# Fitting a nanobody to a mixed nonpolar and charged site on a rhodanese-like protein

A surface that sets nonpolar side chains beside charges of both signs poses a double problem: a binder must cover the former while compensating the latter for any water they lose. This site, on a rhodanese-like protein from Cyanobacterium, combined aromatic and aliphatic residues with glutamates, histidines and an arginine. All structures and binding outcomes described here were computed rather than measured.

Target sequence: MNFNSINVQELAQILAEENQAIQLIDVREEMEAQIASIPQFKLLPLSKYEQWANKIKEEFNPELETIVICHHGIRSANMCQWLVAQGFKNVKNVVGGIDAYSIYVDNTINRY

Starting nanobody (VHH): EVQLVESGGGLVQAGGSLRLSCVASGITIRDRVMAWYRQPPGNERDWVATIDDDGTYYADSVKGRFTVSRDNAKNTLYLQMNSLEPEDTATYYCWDFQSQIWGQGTLVTVSS

Predicted structure:
Amino acid sequence: MNFNSINVQELAQILAEENQAIQLIDVREEMEAQIASIPQFKLLPLSKYEQWANKIKEEFNPELETIVICHHGIRSANMCQWLVAQGFKNVKNVVGGIDAYSIYVDNTINRY
Amino acid sequence: EVQLVESGGGLVQAGGSLRLSCVASGITIRDRVMAWYRQPPGNERDWVATIDDDGTYYADSVKGRFTVSRDNAKNTLYLQMNSLEPEDTATYYCWDFQSQIWGQGTLVTVSS
Repeated sequence: MNFNSINVQELAQILAEENQAIQLIDVREEMEAQIASIPQFKLLPLSKYEQWANKIKEEFNPELETIVICHHGIRSANMCQWLVAQGFKNVKNVVGGIDAYSIYVDNTINRY
Repeated sequence: EVQLVESGGGLVQAGGSLRLSCVASGITIRDRVMAWYRQPPGNERDWVATIDDDGTYYADSVKGRFTVSRDNAKNTLYLQMNSLEPEDTATYYCWDFQSQIWGQGTLVTVSS
């Protein structure tokens, strides 16, 4: 079972549609989110895995489209793989992460 | 089969240093999100540090004192711990996010 990838231009289109059925997860740490964030994403720091993992299907619906972001796409790709293993049916990784989003979509977002 | 084996723990006086090692087998640690956690006696497991291809991330309590690194040729993850404090006393665990495998842990005791 696999996940798919989207680029930051595709992400921007999805965000502009404001479809509340799409689940948006950011796996960066809290200190990173203080520097730069995309408000529509729910922060779920990987470091707090033990706090959120057993509740993942209570908070998120495995049948709904789920998009995962991190800084450059590495941590989020790993999260995507984990979500598929949890039974999530439509999981997508943002290639290049929030850094690429800052460069190509919204330059008001700080880089770090 | 994925296995993570920690070593390098021991008794050390406050202000001292230790380097922990985590030798991985069954996976190649390159491209993976890997972490160190610790469990102080009688407490929950706390995140210490994370490493991926793009960077390293630290808990506030260890930032500036601990350094996570890896040697891909030896398939080994390291945690350099400097300026140790009694509060750093814990069993330290290596963790691979993708496989969800924990090591068996190595005990670090910091005496004053």

Residues are numbered sequentially along each chain, without an antibody scheme. In the starting model, the binder's F97 in CDR3 lay against target L46, Y49, N78, M79 and W82, while its CDR2 met the region around target R75. Each mutant was made from, and compared with, the best design so far, called the working design.

## 1. D52E and Y57L

When D52E and Y57L were made together in CDR2, predicted binding went down. Binder D52 had touched target I74 and formed a salt bridge with R75, while binder Y57 had rested on target E32 and R75, hydrogen bonding to the latter. The mutant could not be placed reliably. Disturbing both partners of the arginine may have been costly, but neither substitution could be blamed alone.

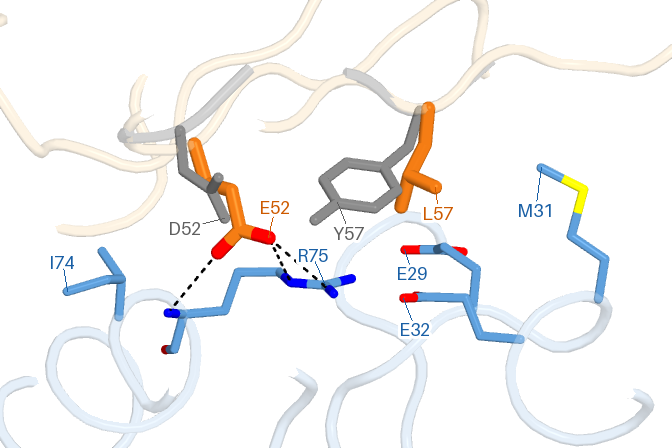
D52E and Y57L near target E32, I74 and R75, with old side chains gray, new ones orange and target residues blue. Only one of the repeated predictions is pictured each time, with dashes for its possible hydrogen bonds; a bond that most other predictions lack is treated as absent in the text.

## 2. Q98A

Introduced into CDR3, Q98A greatly improved the modelled affinity and entered the working design. Glutamine had hydrogen bonded to target Q81, whereas alanine packed against both N78 and Q81. In CDR1, D31 reached target I74, and V33 gained contact with target L46 and a backbone hydrogen bond to N78. Framework contacts with target E29 and S47 were lost. The smaller side chain probably let the loops settle closer to the target helix.

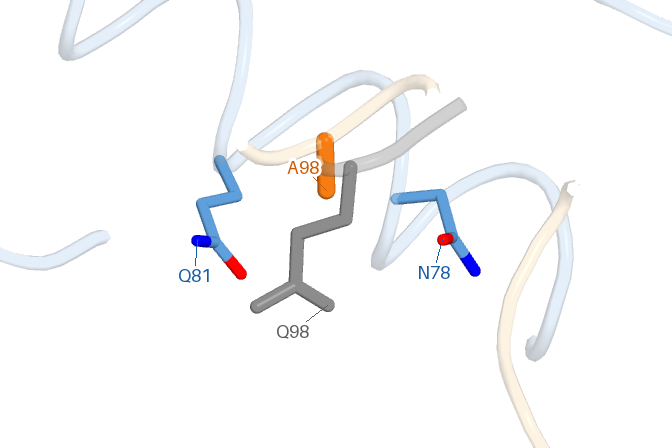
Q98A beside target N78 and Q81.

## 3. S99T

S99T was predicted to leave binding about unchanged and was not kept. Serine and threonine alike only grazed target Q81, suggesting that this CDR3 position was peripheral.

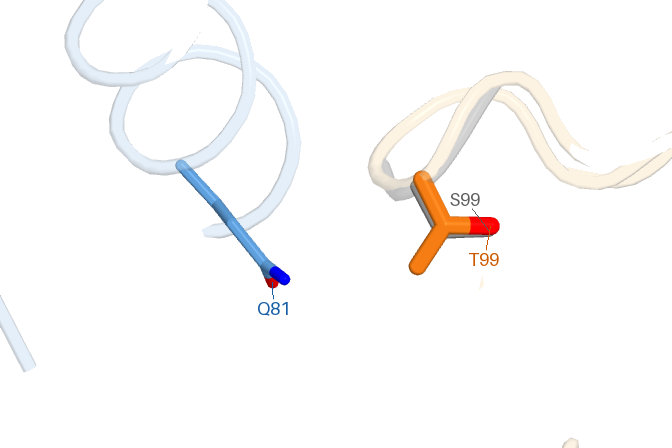
S99T beside target Q81.

## 4. D52M

With D52M in CDR2, computed binding went up, and the substitution was carried forward. Aspartate had paired with target R75, but methionine lay against target L46 and S47. Binder D53 also lost its salt bridge to that arginine, while binder R32 gained a hydrogen bond to target Q81. The new contacts apparently outweighed the lost ion pairs, which often contribute little when exposed to water.

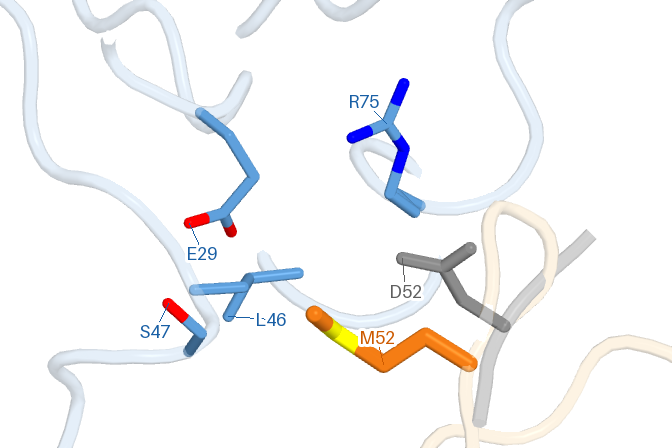
D52M among target E29, L46, S47 and R75.

## 5. R32Q and M52W

Together, R32Q and M52W lowered the expected affinity and were set aside. In CDR1, glutamine lost the arginine's hydrogen bond to target Q81 and only brushed N78. In CDR2, tryptophan leaned on target R75 in place of L46 and S47. Either loss could have accounted for the decline.

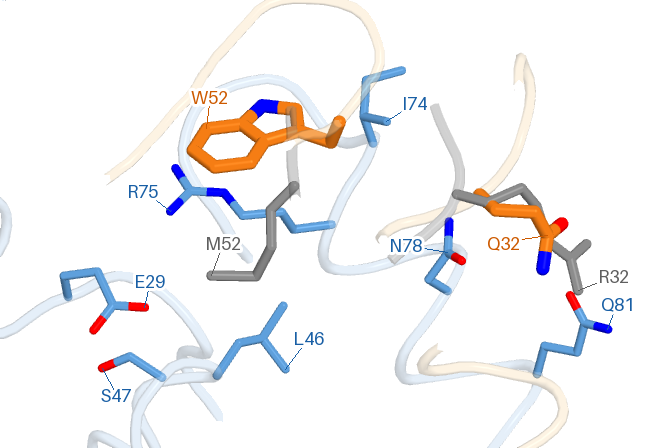
R32Q and M52W with target L46, S47, R75, N78 and Q81.

## 6. F97M

F97M was predicted to make little difference to binding, and phenylalanine stayed. Methionine kept the contacts with target L46, Y49, M79 and W82, losing that with N78. A flexible nonpolar chain thus seemed an adequate substitute for the ring, although polar contacts also shifted elsewhere.

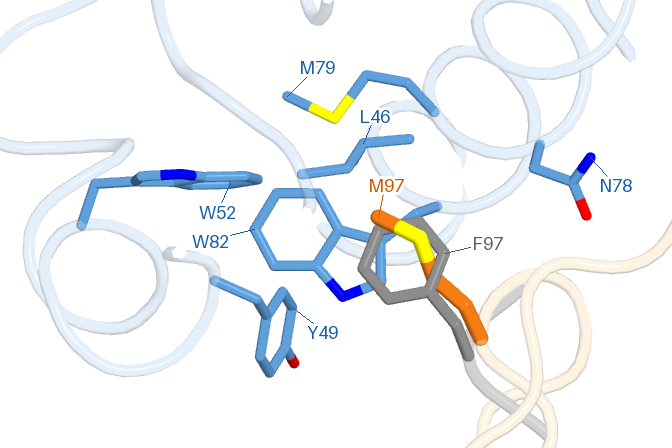
F97M among target L46, Y49, W52, N78, M79 and W82.

## 7. F97Y

When F97Y was made, predicted binding fell sharply, and the mutant was discarded. No dependable model showed its new contacts. Tyrosine adds only a hydroxyl, which presumably lacked either room or a hydrogen-bond partner among the largely nonpolar target residues around the ring.

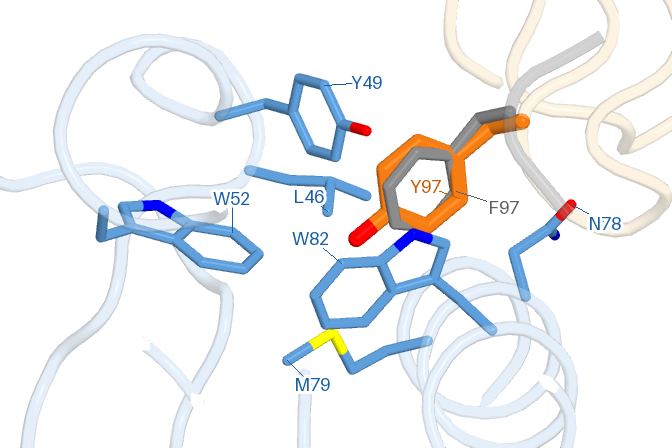
F97Y with target L46, Y49, M79 and W82.

## 8. D31P and Y57L

Introduced together, D31P and Y57L severely compromised the computed affinity and were dropped. Binder D31 had touched target I74 and hydrogen bonded through backbone to N78, while binder Y57 by now lay against target E29 and S47. The mutant's placement was uncertain. Proline may have distorted CDR1, though Y57L had also appeared in an earlier unfavorable pair.

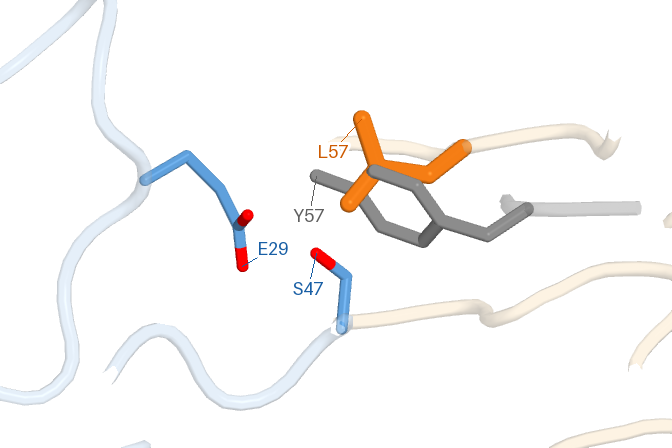
Y57L beside target E29 and S47.

## 9. D54Y

D54Y was predicted to leave binding much as it was and was not adopted. This CDR2 aspartate had formed a salt bridge with target R75 while sitting near the like charges of E29 and E32. Tyrosine packed against all three, so added contact and relief of repulsion plausibly balanced the lost attraction.

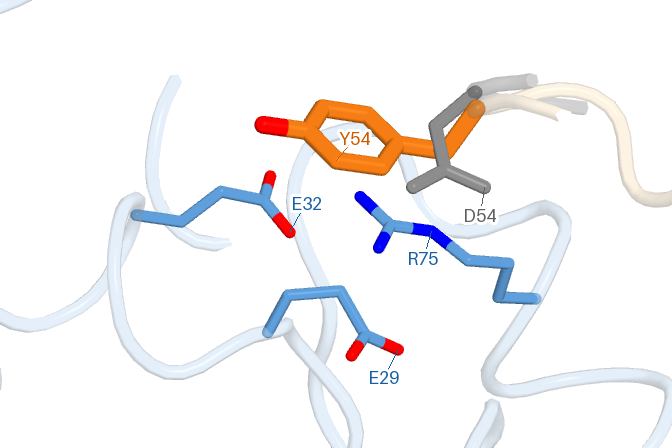
D54Y among target E29, E32 and R75.

## 10. D54R and F97N

With D54R and F97N, modelled binding dropped steeply, and neither was retained. The first reversed a charge next to target R75, and the second replaced the ring in the nonpolar patch with a small polar amide. Both were plausible liabilities, but their effects could not be separated, and no trustworthy bound arrangement emerged.

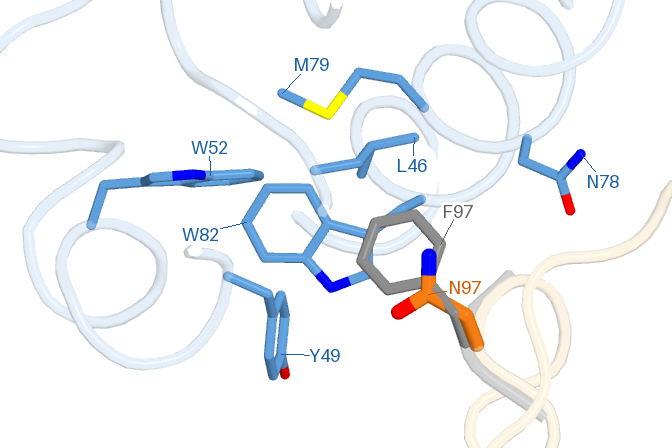
F97N, laid onto the working design's pose, with target L46, Y49, M79 and W82.

## 11. F97H

Introduced alone, F97H gave a far lower predicted affinity and was rejected. Its contacts could not be assigned with confidence. Since methionine had been tolerated and this polar ring was not, the target patch appeared to value nonpolar character above aromaticity.

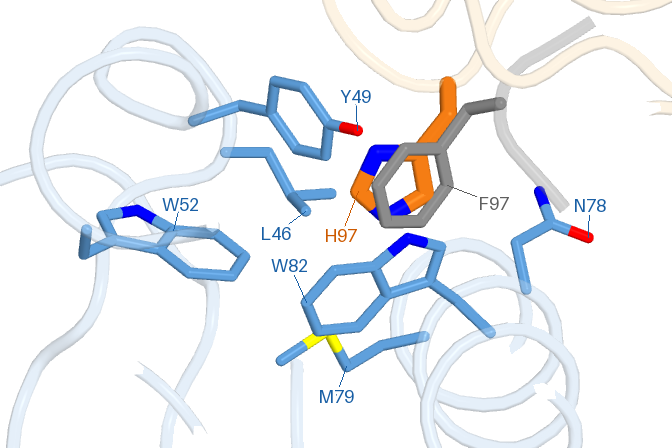
F97H with target L46, Y49, M79 and W82.

## 12. R32K and V33S

R32K and V33S, both in CDR1, were predicted to weaken binding greatly and were left behind. The arginine had hydrogen bonded to target Q81, and the valine had held target N78 through packing and a backbone hydrogen bond. Shorter reach or lost nonpolar surface might have been responsible, but there was no reliable model of the complex.

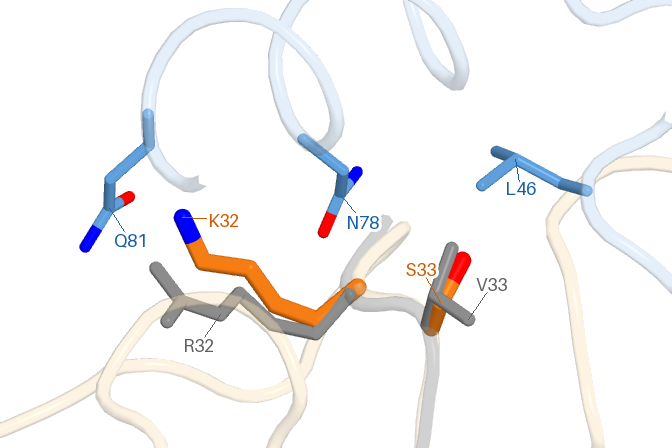
R32K and V33S, laid onto the working design's pose, with target L46, N78 and Q81.

## 13. D53L

When D53L was made in CDR2, computed binding went down markedly, so aspartate remained. Both side chains packed against target I74, and the only other difference was that binder D54 no longer lay near the like charge of target E29. The contacts did not explain this loss.

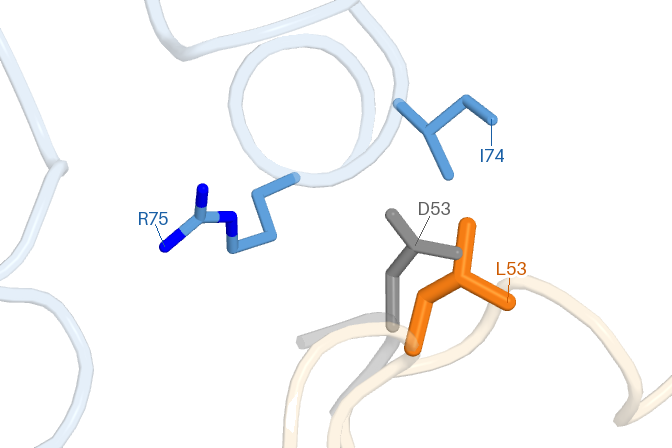
D53L beside target I74 and R75.

## 14. A98Q

The reversion A98Q reduced the modelled affinity, and alanine was kept. Glutamine still touched target Q81 but gave up N78, and binder R32 lost its hydrogen bond to target Q81. This supported the inference that a small residue fitted best against the helix.

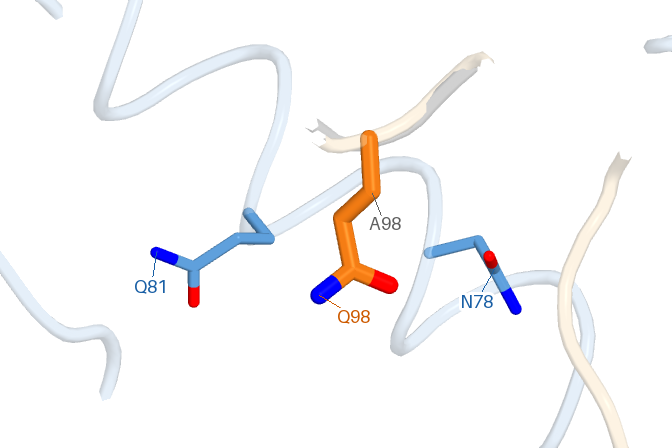
A98Q beside target N78 and Q81.

## 15. M52D and D54E

M52D and D54E were predicted to strengthen binding, and both entered the working design. The restored D52 left target L46 and S47 for R75, close to the like charge of E29. Binder E54 kept the salt bridge to target R75 and added a hydrogen bond to H71, though it remained near E32. Binder D53 regained its salt bridge to target R75, and binder F97 reached target W52.

This mutant differed from mutant 2 only by D54E, yet surpassed the design that had replaced it. Glutamate therefore helped when position 52 was aspartate, probably because its extra methylene let it engage both histidine and arginine well.

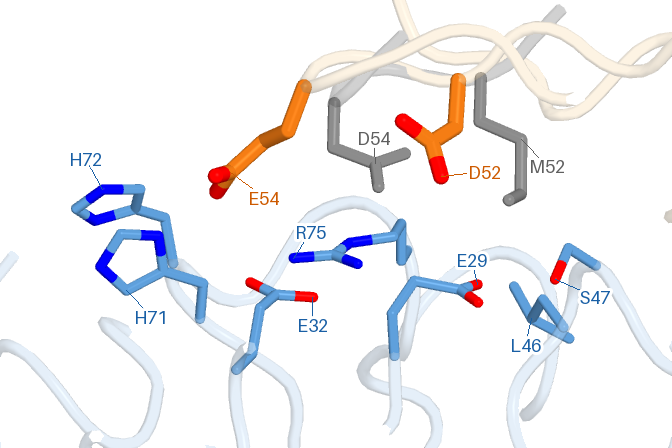
M52D and D54E with target E29, E32, L46, S47, H71 and R75.

## 16. Y57R

With Y57R, predicted binding stayed about level, and tyrosine was retained. Arginine kept the contact with target S47 but lost that with E29, forming no salt bridge despite its complementary charge. Elsewhere, binder E54 lost its ion pair with target R75 and binder D52 escaped the repulsion of target E29, changes that may have offset each other.

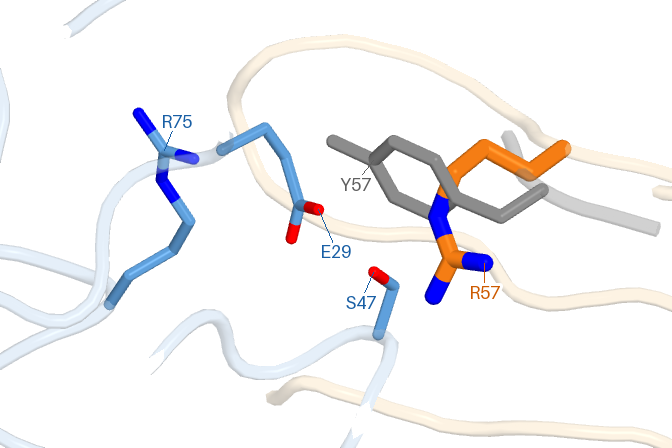
Y57R near target E29, S47 and R75.

## What the target asked of a binder

The best design was mutant 15, which differed from the start by D54E and Q98A. Its interface was modelled with confidence, and its predicted binding was far better than that of the starting nanobody.

Final sequence: EVQLVESGGGLVQAGGSLRLSCVASGITIRDRVMAWYRQPPGNERDWVATIDDEGTYYADSVKGRFTVSRDNAKNTLYLQMNSLEPEDTATYYCWDFASQIWGQGTLVTVSS

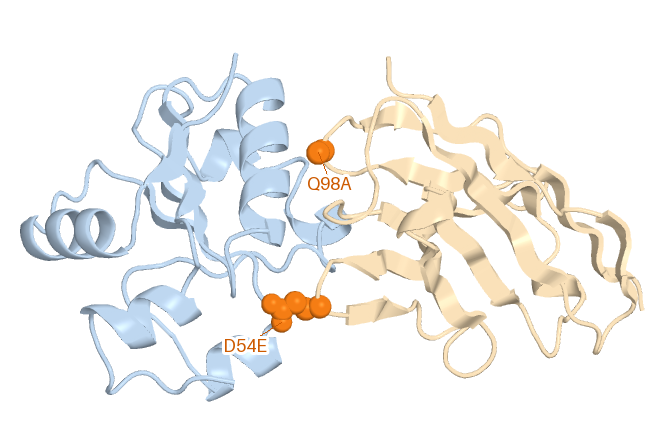
The final complex, with the target pale blue, the binder pale orange and the side chains from D54E and Q98A as orange spheres.

The predictions favored a nonpolar side chain, phenylalanine or methionine, at binder position 97 against target L46, Y49, M79 and W82. Next to it they favored a small residue, alanine, at 98, with CDR1 close enough to hydrogen bond through backbone to target N78. Around target R75 and H71, the preferred CDR2 combination was the acidic D52, D53 and E54. Threonine at binder position 99 and arginine at 57 were tolerated without benefit.

The choices to avoid in the binder, according to the predictions, were polar rings at 97, glutamine at 98 and leucine at 53. Substitutions at 31 to 33 and leucine at 57 also warranted caution, although they were tested only in pairs.